# Fitting a nanobody to the helices of a STAS/SEC14 domain protein

This site posed a mixed chemical problem: a binder had to cover aromatic and aliphatic side chains on a helical surface while accommodating the amides and charged groups beside them. The target was a STAS/SEC14 domain-containing protein from Phototrophicus methaneseepsis.

Target sequence: MPVKVTRDPELPLLMATLTGEVVVEDIVEIFRRSEELMTPEDDELFRITYVGDAHTTFPEMFKAIQNATLKSGASILDQRIHTIFVGSSTWITFARNAMLQRGLEIPAFENMAMAMEYIHWRLDEATMRKQASKAQ

Starting nanobody: QVQLVESGGGLVQAGGSLRLSCAASGSTSSIFFMGWYRQAPGKQRDFLAVILPNGTSLYADSVKGRFTISRDNAKNTAYLQMNSLKVEDTAVYYCAATEFTPDGEFYWGQGTQVTVSS

This is the structural model for those sequences.
């Protein structure tokens, strides 16, 4: 099965990994499994979508992009989910540009270390906002 | 409904060039992706190139550097410039277009024959 979705035990972070031959059902599984791993207390989560040695066709990739724009639980349009791409596949560049033309900017990084640095920076920023709010 | 009509196919010698055109008509305002595929006898239909409205494009490795996709959004037309043609490029070439909606359909043209002779 070319898709895995796990939840980090400490950070508000979901990890989705795509490898092998990818079809649209694998992308839908990312959303379904993500929703299963969320709790009612979750108000902001990052979801890394790691594209490893993955292969697809344009018809399947097109269906995947369509499904990613559905307003459904844990899709990329779910305001609780901050999607991040990781990898060097040209499919990442193409998907990012397709989403950008729909007004959705998705960060992308070449490797996990860069993505984790970004996530930690974002989490620190959010913590500082909450502390400033409480001080008032 | 969208209709796609390819043109520009024909017979060409190896090393030559052809430019294919794909004109879309009908409910074209919703077209987002436009692309090209080909099918050689006895083979599956292969992806060649796809282009977004802003010009961002993606190519199959087999044609990168030789083929160039472009589009004219005002005319709802996509083009495939094929250079340095090889005998193995002989196939029926298909235009494809899709809407960017959850229920969007994948539209295909009738195909145009490209034959490359040595």

The nanobody's binding loops (CDR1 to CDR3) and part of its framework initially lay across target Phe58, Phe62 and Phe94, reaching the polar Asn97, Gln101 and Arg102. Nothing was measured experimentally; all structures and binding effects were computed. Each candidate was compared with its parent, the best design at that point, and every mutation was in the nanobody.

## Val50Met/Phe100Gln

Val50Met/Phe100Gln was predicted to weaken binding greatly. Framework Val50 had touched target Phe94, while Phe100 in CDR3 lay against target Ile65, Thr69 and Arg102. Polar glutamine may have covered that patch poorly, but no reliable complex emerged to show it.

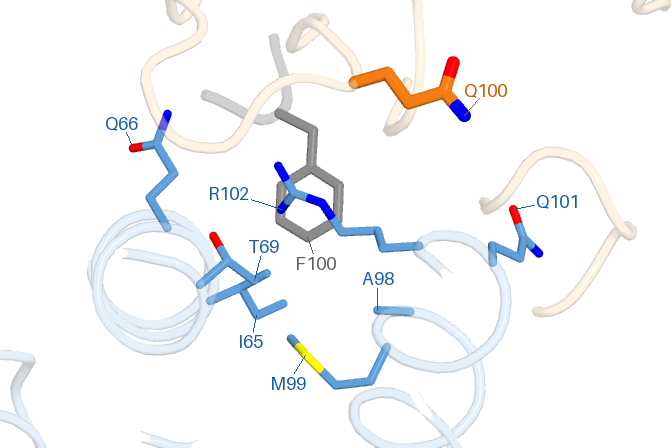
Phe100Gln near target Ile65, Thr69 and Arg102, with the old side chain gray, the new one orange and target residues blue. Only one of the repeated predictions is pictured each time, with dashes for its possible hydrogen bonds; the text follows the consensus of the predictions, so the two can differ.

## Leu52Glu/Pro53Arg

A large predicted weakening followed Leu52Glu/Pro53Arg. In CDR2, Leu52 had covered target Phe94, Asn97 and Ala98, and Pro53 had met Gln101. The candidate could not be placed confidently; burying new charges there was plausibly costly.

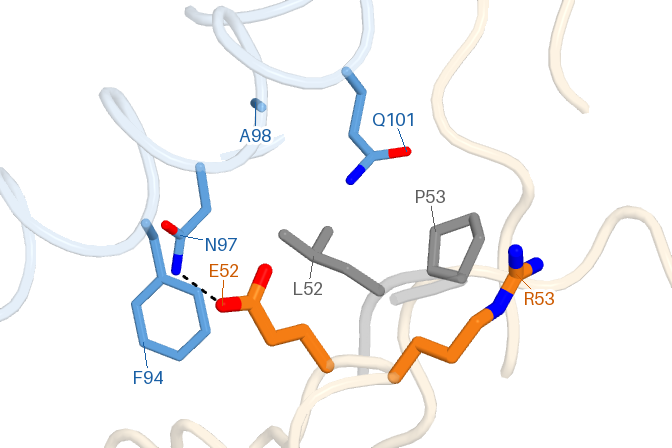
Leu52Glu/Pro53Arg beside target Phe94, Asn97, Ala98 and Gln101.

## Phe32Ser/Phe33Met/Phe100Leu

Phe32Ser/Phe33Met/Phe100Leu weakened predicted binding. In CDR1, Phe32 had contacted target Ala98 and Gln101, and Phe33 had spanned Phe62, Ile65, Phe94 and Ala98. Removing three rings together may have sacrificed too much packing, though the uncertain model implicated no single mutation.

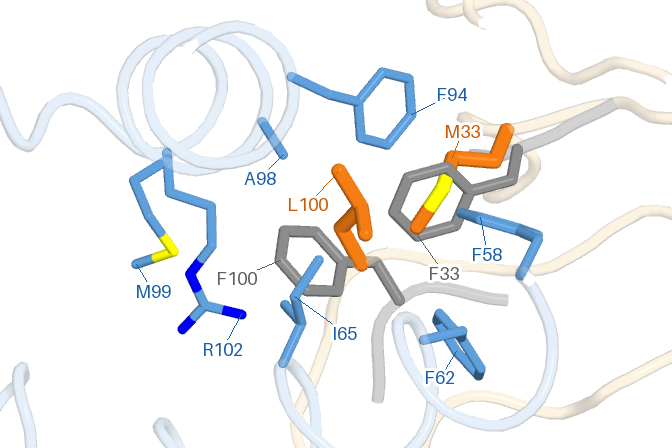
Phe33Met and Phe100Leu among target Phe62, Ile65, Phe94 and Arg102.

## Thr98Ser/Phe106Trp

Thr98Ser/Phe106Trp was predicted to strengthen binding and became the parent. Both original CDR3 residues had touched target Phe62. Trp106 kept that contact, whereas Ser98 had no consistent partner. The broader indole may have covered Phe62 better, but the two mutations were not tested separately.

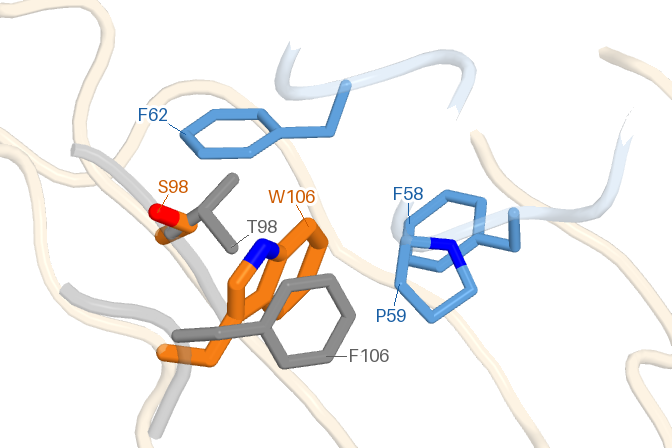
Thr98Ser/Phe106Trp with target Phe58, Pro59 and Phe62.

## Phe32Tyr/Phe100Asp

With Phe32Tyr/Phe100Asp, computed binding weakened sharply. The parent's Phe100 lay among target Gln66, Ala98, Met99 and Arg102, and its Phe32 against Ala98 and Gln101. The new contacts were unresolved. Despite the nearby arginine, aspartate probably suited this partly nonpolar patch badly, although tyrosine's hydroxyl could also have mattered.

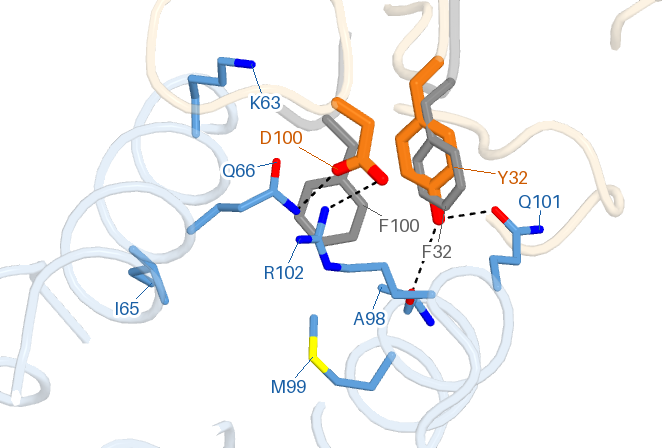
Phe32Tyr/Phe100Asp near target Gln66, Ala98, Gln101 and Arg102.

## Phe32Val/Val50Met

Phe32Val/Val50Met strengthened predicted binding and was carried forward. Val32 only grazed target Gln101, while Met50 retained Phe94 and added Phe62, suggesting that its longer, flexible chain bridged the two rings. Elsewhere, nanobody Phe33 gained contact with target Ala98, and nanobody Tyr37 hydrogen-bonded to the backbone of target Pro59. Methionine's acceptance here pointed toward Gln100 as the first candidate's problem, although the parents differed.

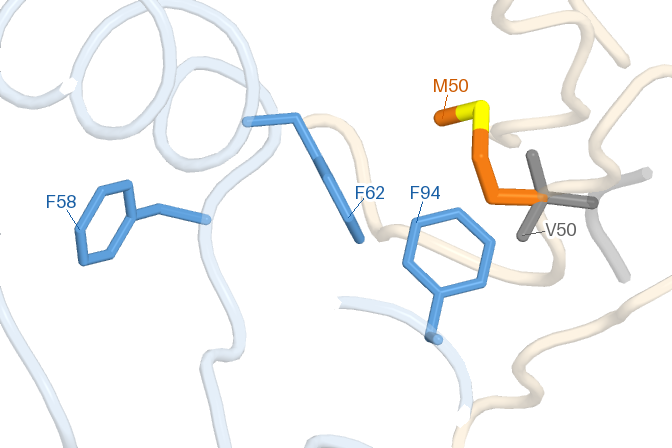
Val50Met beside target Phe58, Phe62 and Phe94.

## Val32Arg/Pro53Ser

Val32Arg/Pro53Ser was expected to weaken binding severely. Both original residues had bordered target Gln101, and no dependable arrangement was found for their replacements. Arginine may have been repelled by target Arg102, or losing proline may have loosened CDR2.

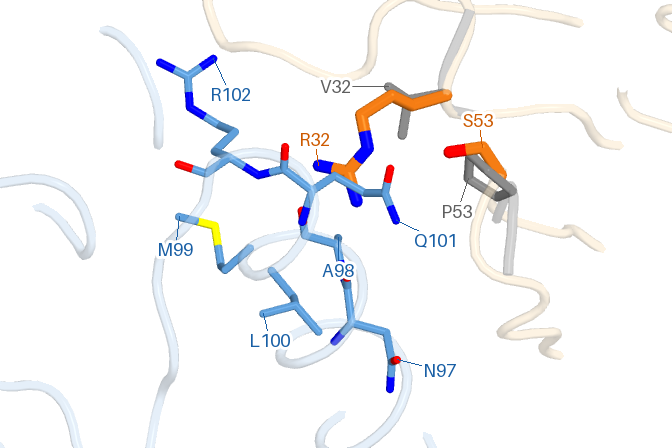
Val32Arg/Pro53Ser overlaid on the parent's pose, near target Gln101 and Arg102.

## Leu52Ile/Asp103Thr

Modelled binding was much weaker with Leu52Ile/Asp103Thr. Ile52 kept target Phe94 and Asn97 but lost Ala98, and Thr103 in CDR3 gave up a salt bridge to target Lys71. Framework contacts with target Pro59 and Phe62 also disappeared, although nanobody Phe33 and Phe100 picked up Phe62. Either the altered branching or the missing charge could have been responsible.

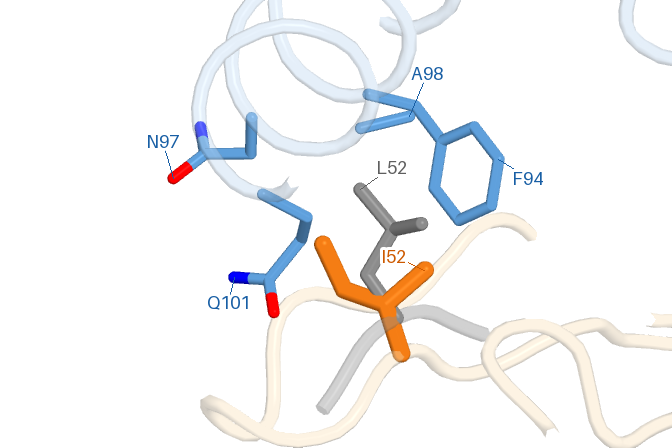
Leu52Ile with target Phe94, Asn97 and Ala98.

## Phe33Ile/Ser98Gly

Phe33Ile/Ser98Gly greatly weakened predicted binding. In this parent, Phe33 rested on target Phe94 and Ala98, and Ser98 hydrogen-bonded to target Gln66. Losing both ring and hydroxyl was a plausible cause, though the new geometry remained uncertain.

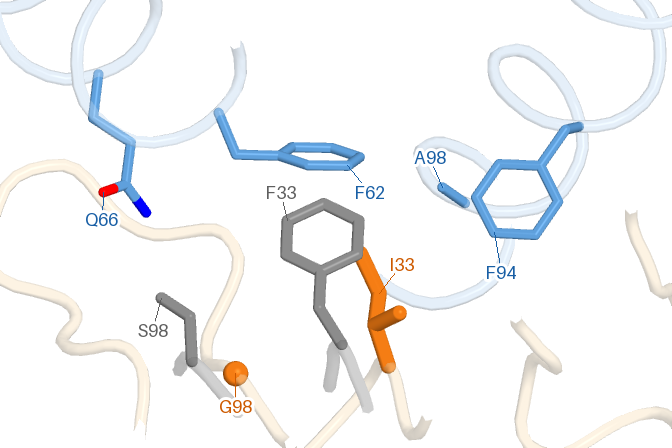
Phe33Ile/Ser98Gly among target Phe62, Gln66, Phe94 and Ala98.

## Ser57Phe/Pro102Tyr

The prediction for Ser57Phe/Pro102Tyr was far weaker binding. Ser57 in CDR2 had just brushed target Phe94, while Pro102 in CDR3 leaned on target Leu70. Two added rings may have been hard to accommodate, but there was no trustworthy structure to check.

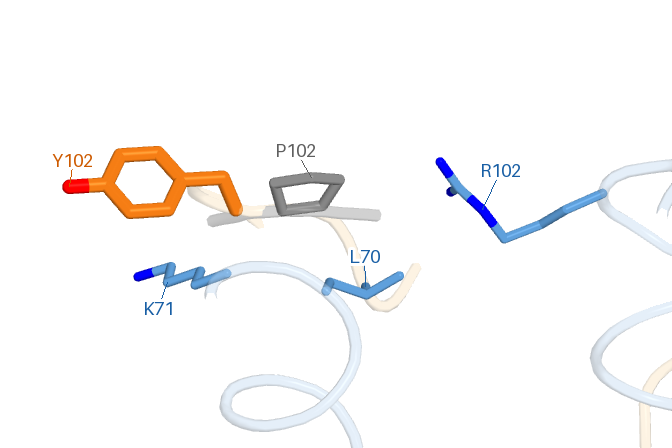
Pro102Tyr superimposed on the parent's pose, near target Leu70, Lys71 and Arg102.

## Ser98Tyr/Pro102Arg

Ser98Tyr/Pro102Arg was predicted to weaken binding substantially, and its placement was unclear. Tyrosine may have crowded the spot where serine bonded to target Gln66. Arginine replaced a nonpolar partner of target Leu70, possibly bringing positive charge near target Lys71.

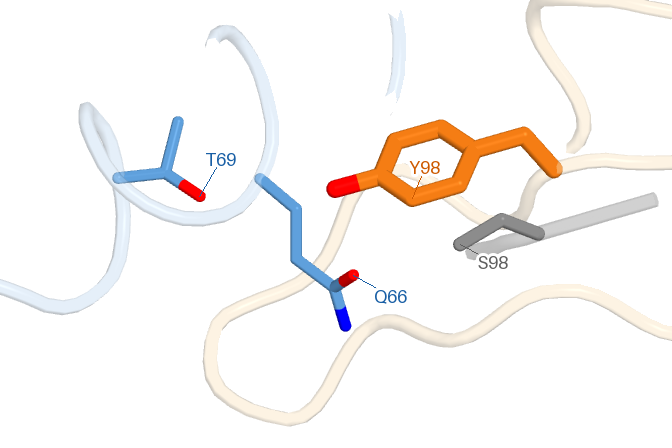
Ser98Tyr beside target Gln66 and Thr69.

## Leu58Ser/Phe100Ile

Computed binding weakened steeply with Leu58Ser/Phe100Ile. Leu58 in CDR2 had touched target Phe62, Thr90, Trp91 and Phe94, a largely aromatic cluster that small, polar serine would probably cover poorly. Isoleucine's branching near the backbone might also have disturbed the hydrogen bond from position 100 to target Arg102. The model was too uncertain to distinguish these explanations.

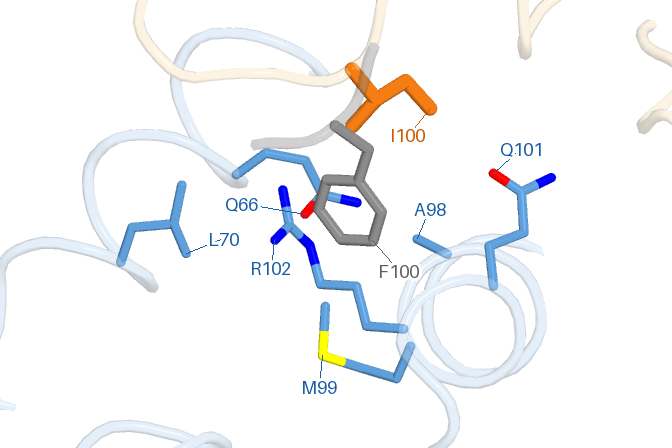
Phe100Ile near target Gln66, Leu70, Ala98 and Arg102.

## Leu52Phe/Trp106Phe

Leu52Phe/Trp106Phe left predicted binding much weaker, with no convincing complex. Phenylalanine may have been too bulky for leucine's place against target Phe94, Asn97 and Ala98, or too small to match tryptophan's coverage of target Phe62 and Lys63.

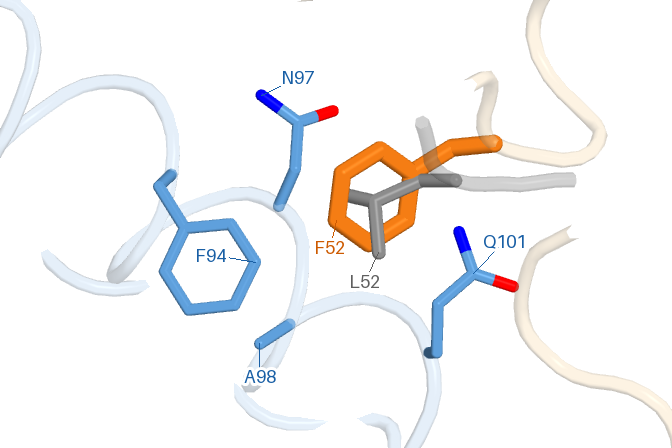
Leu52Phe with target Phe94, Asn97, Ala98 and Gln101.

## Leu58Val/Pro102His

For Leu58Val/Pro102His, the expected weakening was large. New contacts could not be assigned. Valine may have fallen short of target Phe62 and Phe94, while histidine offered target Leu70 a more polar partner than proline had.

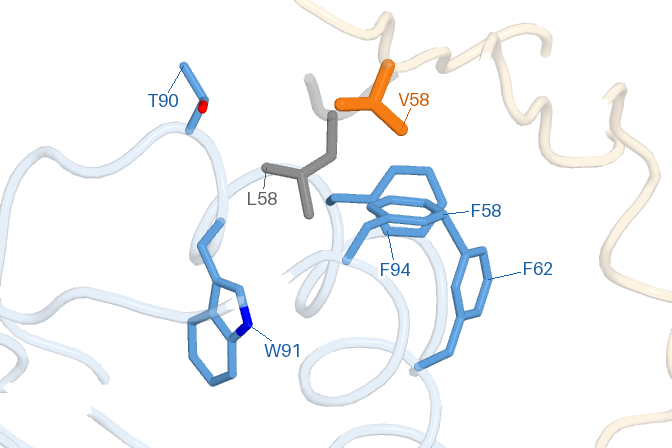
Leu58Val among target Phe58, Phe62, Trp91 and Phe94.

## Phe100Leu/Pro102Leu/Gly104Ala

Phe100Leu/Pro102Leu/Gly104Ala was predicted to strengthen binding and was kept. Leu100 preserved the backbone hydrogen bond to target Arg102, exchanging contacts with Leu70 and Met99 for Ile65 and Thr69. Leu102 retained target Leu70, added Asn67 and made a backbone hydrogen bond to Thr69, perhaps helped by the amide hydrogen that proline lacks. Ala104, like glycine, only skimmed target Gln66.

Elsewhere, nanobody Phe33 traded target Ala98 for Ile65 and Gln66, nanobody Phe47 gained target Phe58, and nanobody Tyr37 lost target Pro59. No mutation could be credited alone, and Leu100 had appeared earlier in a candidate with weaker predicted binding, so context probably mattered.

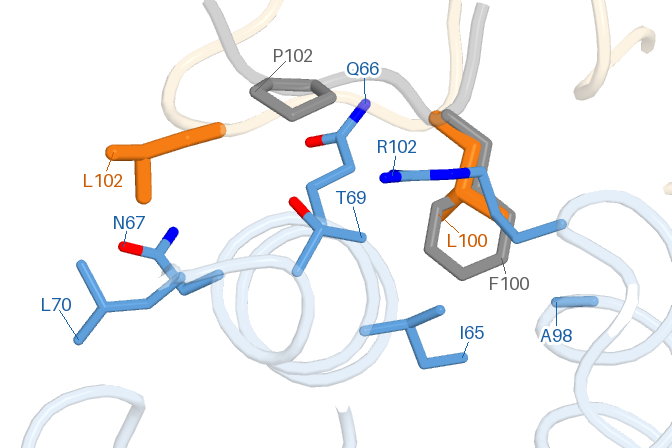
Phe100Leu and Pro102Leu beside target Ile65, Asn67, Thr69, Leu70 and Arg102.

## Phe32Val/Val50Met/Thr98Ser/Phe100Leu/Pro102Leu/Gly104Ala/Phe106Trp

The best design combined these mutations. It was predicted to bind far more strongly than the starting nanobody, with a confidently modelled interface.

Final nanobody: QVQLVESGGGLVQAGGSLRLSCAASGSTSSIVFMGWYRQAPGKQRDFLAMILPNGTSLYADSVKGRFTISRDNAKNTAYLQMNSLKVEDTAVYYCAASELTLDAEWYWGQGTQVTVSS

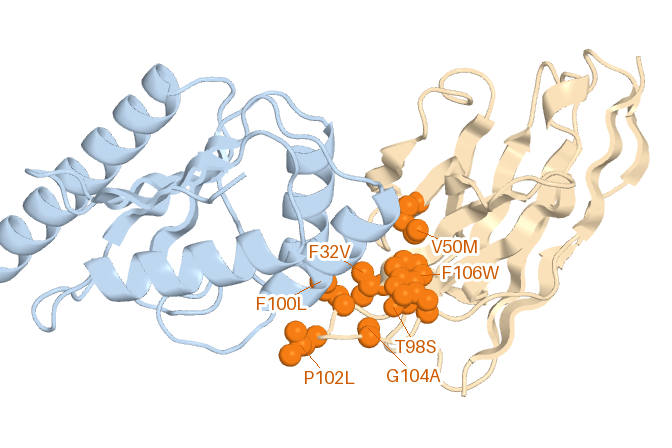
The final complex, with the target pale blue, the nanobody pale orange and side chains changed from the start as orange spheres.

## What this target wants

The predictions favored hydrophobic coverage of target Phe58, Phe62 and Phe94, supplied by aromatic Phe33, Phe47 and Trp106, flexible Met50, and leucines at 52 and 58. Nanobody position 32 did not need a ring. In CDR3, leucines at 100 and 102 combined packing with backbone hydrogen bonds to target Arg102 and Thr69. Small polar side chains suited the target's amides: nanobody Asn54 and Thr56 for Asn97, and Ser98 for Gln66.

The predictions disfavored candidates that replaced nanobody Phe33, Leu52, Pro53 or Asp103, shortened Leu58, put polar or beta-branched residues at 100, tyrosine or glycine at 98, or aromatic or charged residues at 102. Because mutations always came in groups, these cautions applied more firmly to the combinations than to any one substitution.